Redesigning a minibinder against the Bdellovibrionales nucleoid-associated protein A2X86_05600

The target, A2X86_05600: MTKNLNSLLKQAQQMQQKMTILQKELETREIEVSSGGGMIKIKINGKQQILGLKINKECVDVNDMDTLEDLLKTSINQAVKDSQEMVSQAMSKVTGGMSIPGLF

The starting binder, 92 residues long: SSSEDEILALLRLIYALLTRLYFVLRFNGFSDDKAREIDRIWDEFLRLIRDLASDDIDEDDARRAIERIYRRLISLARSVSRELAARAASSS

Structure prediction before any mutation:
């Protein structure tokens, strides 16, 4: 019992540290998403905060702002999705499918 | 002994639930209150294992602590599930 308890304690402490480190890294990790053939560039982090937005002037038509707004909406939604996928993949690597001997 | 094996199995179940809920809470934009609650439960769990390994807690007290931790986890999980369901409904 004591040997197994000490092993579980070490495992839980190490996992807590890994999760804390991973959380902090992902919150600051940035990705750039490019849309509309490079006309829209969005920088987003693991907390889904948009850190940068670049619009190429060549896609701006002041007489048709609806098209630009639709492109931006689509680009932002894709950036959010890509950020979520980045976080999900990183979590999967750390948990390894949450394998705990003898539990499941 | 059978009693000690049961306690270890319960602790491993709590560990699996804690790990799963921690990721859900930390990476889906939940409130600071829920984040603090999962951190408090994790700290209590680590203290319980340490106390058991040091013989600083008896089995009856350990079982009561396990039950308290499990109830807090289930309460938090139900709160998280309700919020996730509400988010899905408002996005459709």
């Amino acid at each position: 019992m004591t040997k197994n308890l000490n092993s579980l304690l070490k495992q839980a402490q190490q996992m807590q540290q890994k999760m804390t480190i991973l959380q902090k890294e992902l919150e600051t990790r940035e990705i750039e998403v490019s849309s509309g053939g490079g006309m829209i560039k969005i920088k987003i982090n693991g907390k889904q905060q948009i850190l940068g937005l670049k619009i190429n002037k060549e896609c701006v038509d002041v007489n048709d702002m609806d098209t630009l707004e639709d492109l931006l909406k689509t680009s932002i939604n894709q950036a959010v999705k890509d950020s979520q996928e980045m976080v999900s993949q990183a979590m999967s690597k750390v948990t390894g499918g949450m394998s705990i001997p003898g539990l499941f | 002994s059978s009693s000690e094996d049961e306690i270890l199995a319960l602790l491993r179940l709590i560990y699996a639930l804690l790990t799963r809920l921690y990721f859900v809470l930390r990476f889906n934009g939940f409130s600071d209150d829920k984040a603090r609650e999962i951190d408090r439960i994790w700290d209590e769990f680590l203290r319980l294992i340490r106390d058991l390994a040091s013989d600083d807690i008896d089995e009856d007290d350990a079982r009561r602590a396990i039950e308290r931790i499990y109830r807090r986890l289930i309460s938090l999980a139900r709160s998280v599930s309700r919020e996730l369901a509400a988010r899905a409904a408002s996005s459709s």

The site was largely helical, running along target M1 to L26 and taking in a second stretch from V87 to M98, with leucines and methionines interspersed with glutamines. Binder helix 1 spanned both stretches, while helix 2 lay against the first. All structures and outcomes here are computed predictions, with no affinity measurements behind them. Each round mutated the parent sequence, meaning the best binder so far.

Round 1 tried R12->K/D33->E/W42->Y and ranked about level with the parent sequence, which was kept. On binder helix 2, W42 had rested on target Q16 and M19; tyrosine lay against A12 and Q16 and hydrogen-bonded to the A12 backbone, perhaps an even trade. Neither of the other new residues held a steady contact.

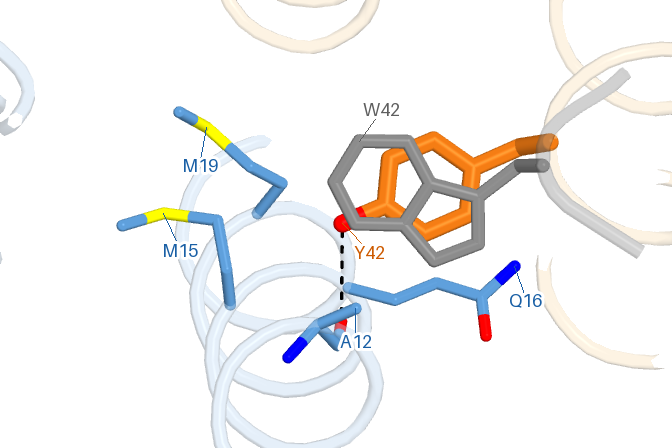
W42->Y, with the old side chain in gray, the new one in orange, and target A12, M15, Q16 and M19 in blue. Only one of the repeated predictions is pictured each time, with dashes for its possible hydrogen bonds; some don't hold up in repeat predictions, and the text doesn't count them.

In round 2, Y22->F/R26->I/F27->V was predicted to strengthen binding and became the parent sequence. On helix 1, binder F22 kept target M19 but lacked the hydroxyl that had bonded to Q23. Binder I26 covered target M19 and M91 as well as Q23. The smaller binder V27 kept target V87, exchanged Q23, L26 and M91 for S88, and bonded through its backbone to target Q48. Compact nonpolar residues may suit this methionine-rich surface, though no mutation was isolated.

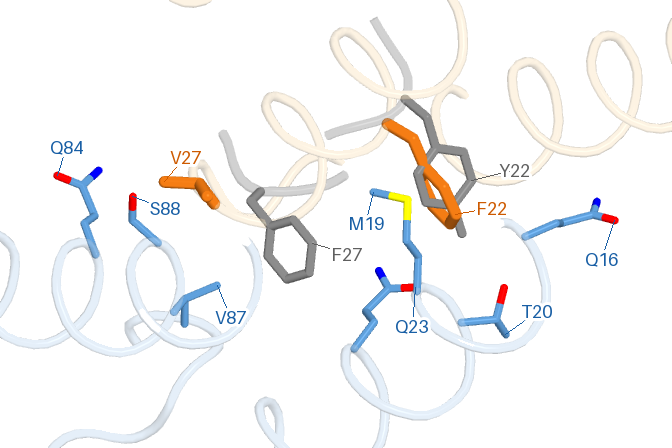
F27->V and Y22->F beside target M19, Q23, V87 and S88.

Round 3 introduced E4->Q/L8->R/L46->S, which ranked far worse and was dropped. Binder E4 and L8 had touched target M1 and N4, and binder L46 had sat among target L9, A12 and Q13. The variant could not be placed reliably, so lost hydrophobic packing on helix 2 is only a plausible explanation.

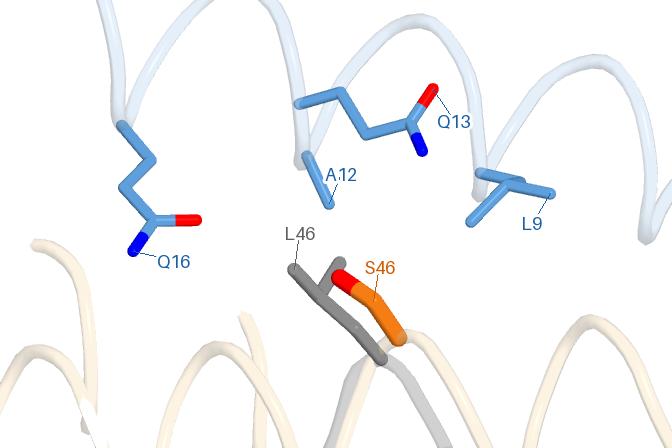
L46->S with target L9, A12, Q13 and Q16.

V80->Y/S81->Y, in round 4, was predicted to be harmful and was set aside. On helix 3, binder V80 had leaned on target F104, whereas Y80 found no lasting partner, and binder Y81 merely grazed target L103. Binder V24 also lost target F104, suggesting that the two rings fitted poorly around the target's tail.

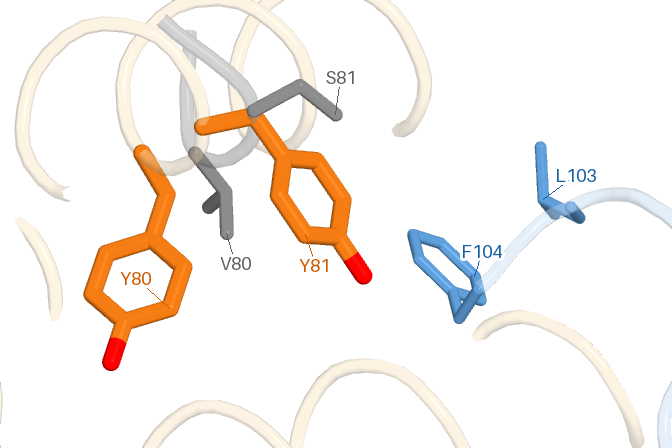
S81->Y and V80->Y near target L103 and F104.

Round 5 combined A16->L/N28->T/I49->M and ranked worse, leaving the parent sequence in place. Binder M49 met the same target leucines as isoleucine had, L5, L8 and L9, while binder positions 16 and 28 offered little before or after. Helix 1 lost packing on target L8, M15 and I100, but other contacts formed, so the cause is unclear.

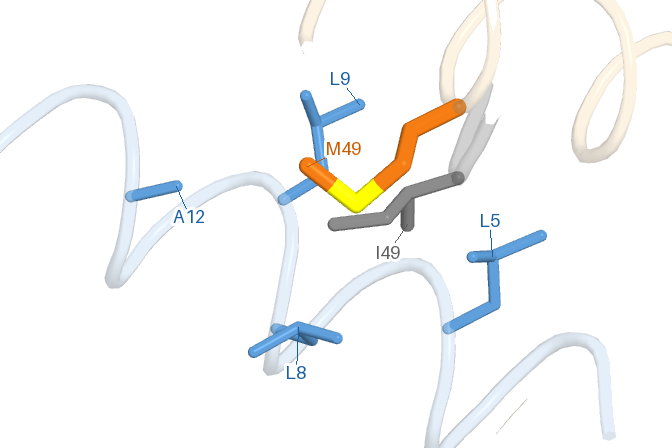
I49->M against target L5, L8, L9 and A12.

In round 6, E4->F/L11->F/D39->F was predicted to weaken binding and was discarded. Binder F4 and F11 both added target L5, and binder F39 spread over target Q16, M19 and T20, where aspartate had only brushed Q16. However, binder Y15, T19 and F23 each lost a contact, so the added bulk may have disturbed the seating of helix 1.

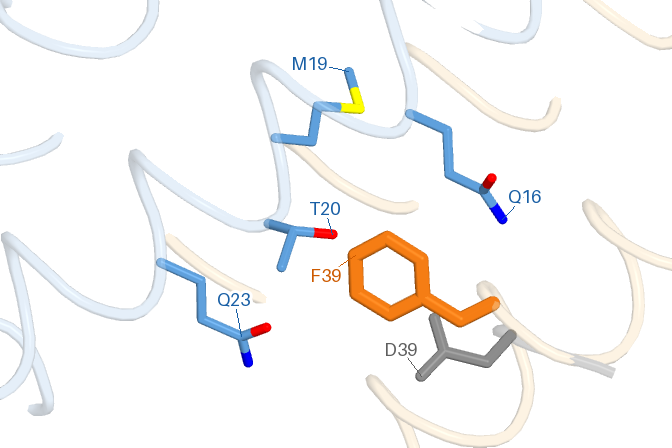
D39->F alongside target Q16, M19, T20 and Q23.

Round 7 brought Y15->F/F23->A/G29->N, which ranked better and was carried forward. Binder F15 retained target L8, Q11, A12 and M15, so the hydroxyl looked dispensable. Binder A23 kept target M91 while releasing S88. In the following binder loop, where glycine had hardly reached the target, N29 lay against target K47 and hydrogen-bonded to its backbone. That anchor may have helped, as may the reduced bulk.

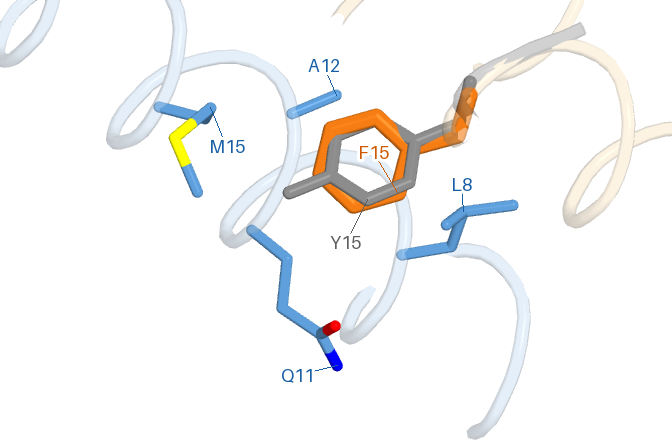
Y15->F among target L8, Q11, A12 and M15.

I49->V/S81->K, in round 8, was predicted to stabilize the complex and joined the parent sequence. Binder V49 touched only L9 of the target leucines, while binder K81 settled on target F104, which serine had scarcely reached, presumably using its long aliphatic stem. Binder R20 also gained target M98, I100 and a bond to the S99 backbone, although binder A16 and L17 lost their hold on that tail.

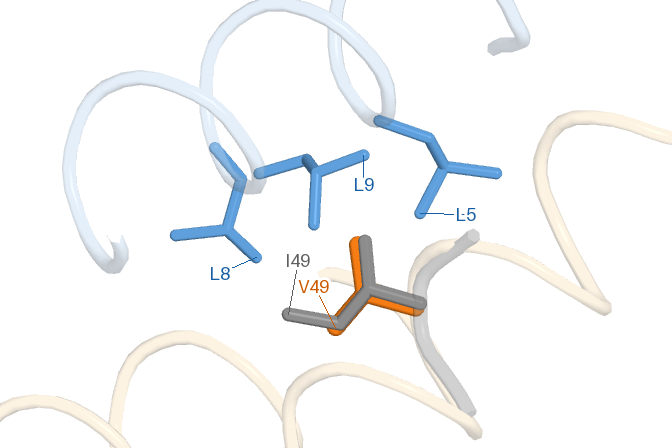
I49->V facing target L5, L8 and L9.

Round 9 tested F45->K/A77->W, which was predicted to diminish binding sharply and was rejected. Binder position 45 only skimmed target L8 and A12 either way, and binder W77 lost alanine's faint contact with target L103 and F104. Such small changes hardly explain the drop; disrupted packing between the binder's own helices is one possibility.

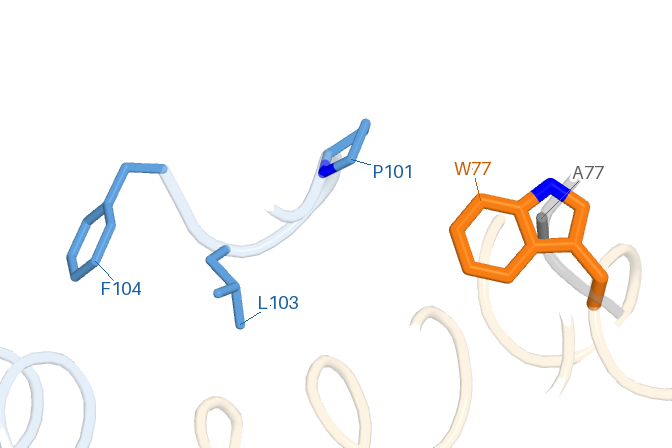
A77->W near target P101, L103 and F104.

In round 10, A53->V/D56->R was predicted to be harmless but offered no gain, so the parent sequence stood. On helix 2, binder V53 added target N6 to the existing L5 contact, while binder loop position 56 had no steady partner with either charge.

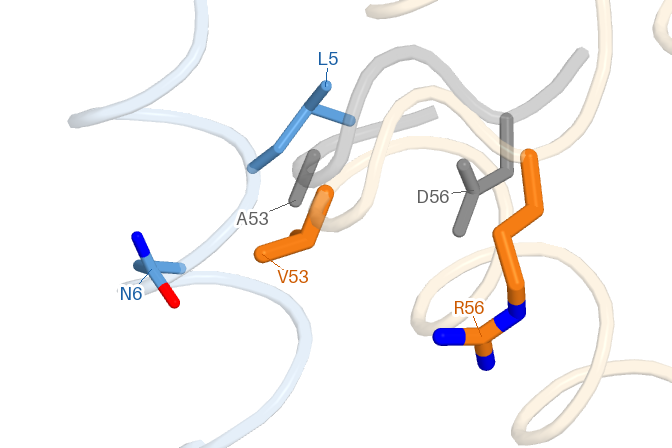
A53->V and D56->R with target L5 and N6.

Round 11 made E4->W/I26->S/R50->K/A53->S, which ranked worse and was not kept. Binder positions 4, 50 and 53 retained target M1, L9 and L5, respectively. Binder S26 traded isoleucine's packing on target Q23 and M91 for a hydrogen bond to Q23. Together with round 2, this suggests that nonpolar coverage matters more there than polar bonding.

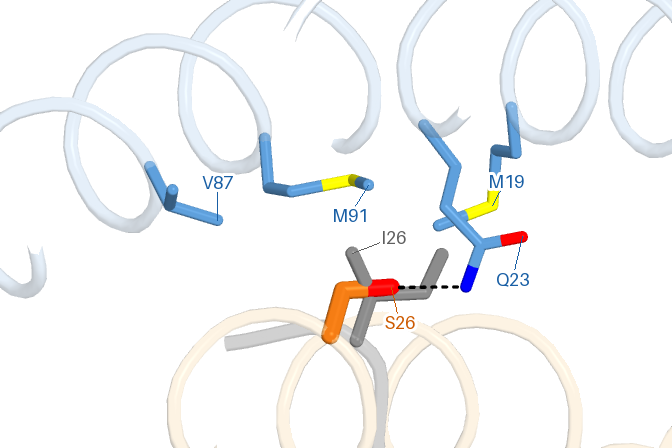
I26->S beside target M19, Q23, V87 and M91.

N28->K/I38->Q/W42->Y, in round 12, was predicted to destabilize the complex and was dropped. Binder K28 lost asparagine's hydrogen bond to target Q84, and binder Y42 again bonded to the target A12 backbone while giving up M15. Since tyrosine was tolerated in round 1, suspicion falls more on the lost bond or on binder Q38, which made no steady target contact but might have unsettled the fold.

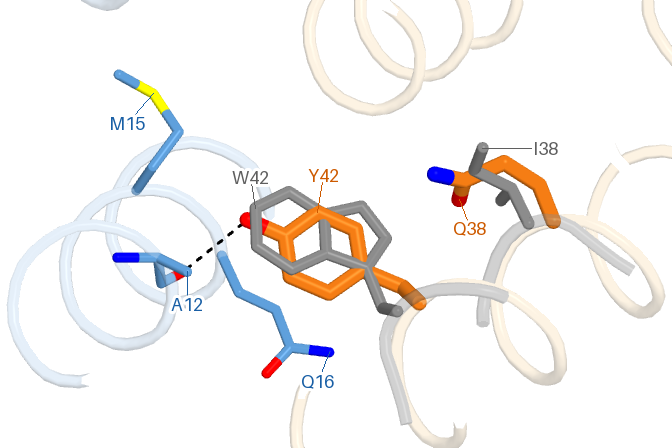
W42->Y and I38->Q with target A12, M15 and Q16.

Round 13 paired T19->L/V49->D and ranked far below the parent sequence, which stayed. Binder T19 had nestled against target M15 and M19, and binder V49 against target L9. No trustworthy arrangement emerged for the variant. A carboxylate facing leucine would probably be costly, and the larger residue at binder position 19 may have crowded the methionines.

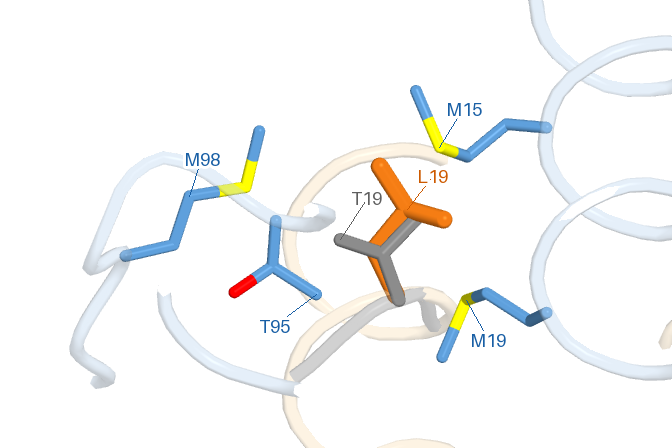
T19->L among target M15, M19, T95 and M98.

In round 14, F15->L/F22->R/L84->V left predicted binding essentially unchanged and was not adopted. Binder L15 kept only target A12, and binder V84 lost a marginal touch on target F104. Binder R22 preserved the packing on target M19 and added hydrogen bonds to T20 and the Q16 backbone, possibly offsetting those losses.

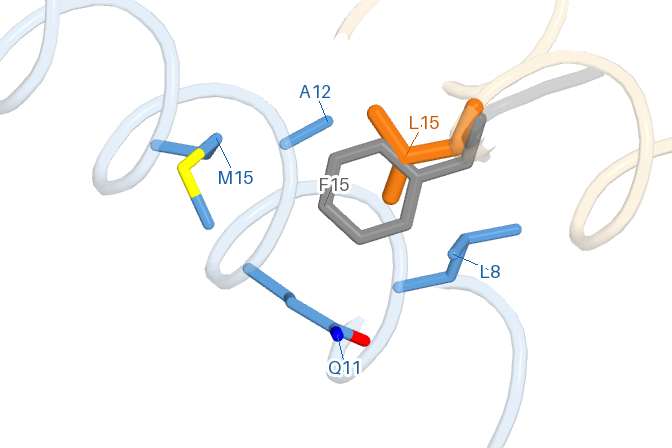
F15->L against target L8, Q11, A12 and M15.

Round 15 tried L52->W/K81->L, ranked about the same and left the parent sequence unchanged. Binder W52 reached target M1 as well as L5, and binder L81 held target F104 as lysine had, hinting that the charge was unnecessary. Meanwhile, binder R20 let go of target M98 and S99.

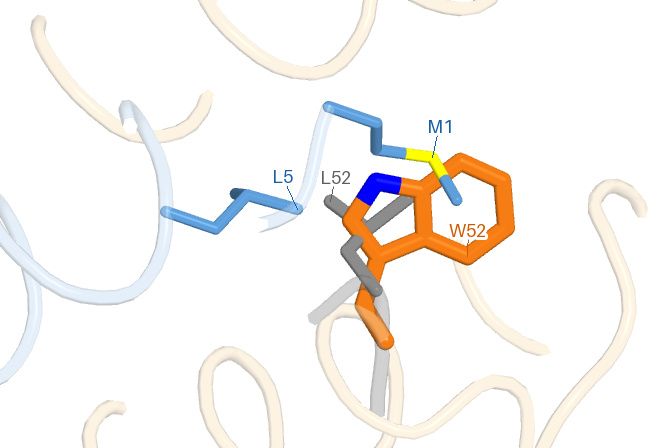
L52->W next to target M1 and L5.

L21->S/F45->Y/L52->E, in round 16, was predicted to be very harmful and was discarded. Binder L21 had engaged target I100 and F104, binder L52 had covered target L5, and binder F45 had been at the fringe of the interface. The variant had no dependable placement, but making all three more polar probably undermined hydrophobic packing, at the interface or within the bundle.

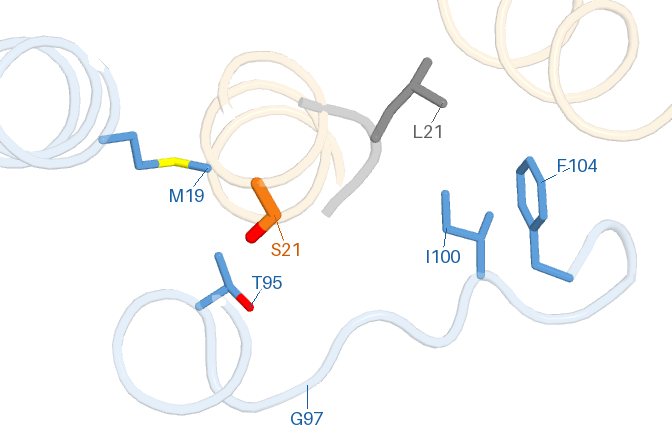
L21->S, laid onto the parent sequence's pose, with target M19, T95, I100 and F104.

Round 17 introduced E4->D/L46->I, which was predicted to be neutral and was not retained. Binder D4 still met target M1, and binder I46 kept target A12 and Q13 while losing L9. Both positions apparently tolerated a change that preserved their chemistry.

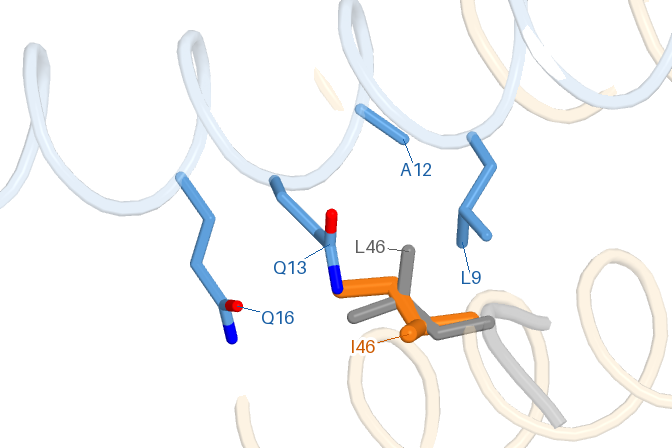
L46->I beside target L9, A12, Q13 and Q16.

In round 18, A16->D/R20->A/L21->I/A35->L was predicted to boost binding and was adopted. Binder A20 stayed on target M98 and I100 without arginine's bond to S99, binder I21 kept target F104 but not I100, and binder D16 only brushed the tail. Binder L17 regained target I100 and L103, perhaps because the shorter residue at 20 made room. On helix 2, binder L35 reached target Q23, where alanine had made no steady contact. The credit cannot be divided among the four.

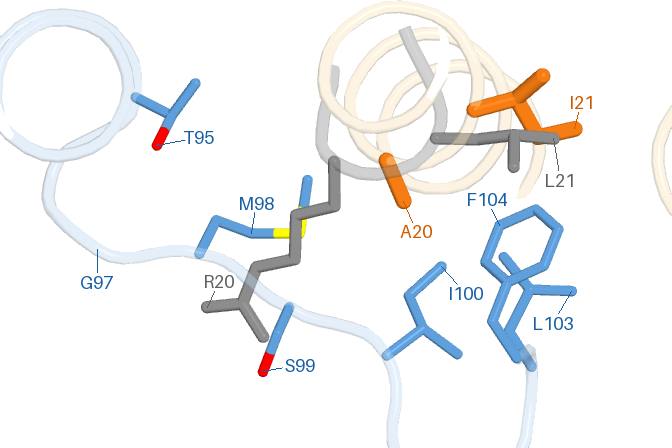
R20->A and L21->I with target M98, S99, I100, L103 and F104.

That design was the best overall, ranking far better than the start, with a confidently predicted interface. It carried the mutations of rounds 2, 7, 8 and 18.

The final sequence: SSSEDEILALLRLIFDLLTAIFAVLIVNNFSDDKLREIDRIWDEFLRLVRDLASDDIDEDDARRAIERIYRRLISLARSVKRELAARAASSS

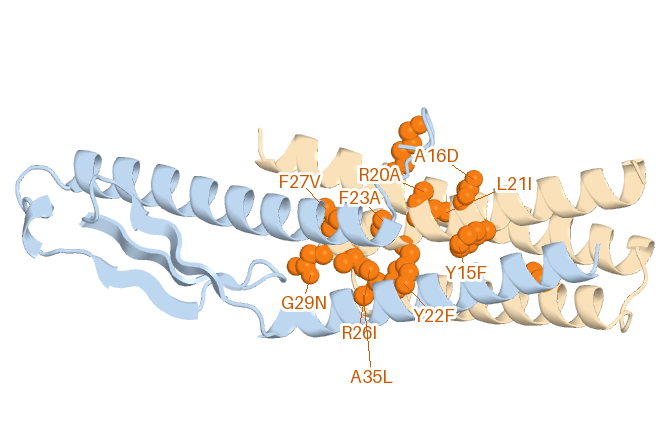
The whole final complex, with the target in pale blue, the binder in pale orange, and side chains that differ from the start as orange spheres.

For this target, the predictions favored a mostly nonpolar binder face of modest bulk. On helix 1, that meant T19, a small A23 and branched I26 and V27 against the patch formed by target M15, M19, V87 and M91. Phenylalanine served at binder positions 15 and 22, although leucine and arginine were tolerated together. Binder L17, A20, I21 and V24, with A77 and V80 from helix 3, accommodated the target's hydrophobic tail, from M98 to F104. Helix 2 did well with an aromatic residue at 42 and aliphatic ones at 46 and 49, the latter two facing target L5 to Q13.

Polar residues were favored where they had partners: binder N28 with target Q84, binder N29 with target K47, and binder D39 and D43 with target Q16. The predictions disfavored combinations that put serine at binder positions 21, 26 or 46, charge at 45, 49 or 52, or large rings at 77, 80 and 81, though those mutations always came with others. Adding aromatic bulk brought no predicted gain even when it added contacts, whereas every improving round made at least one side chain smaller.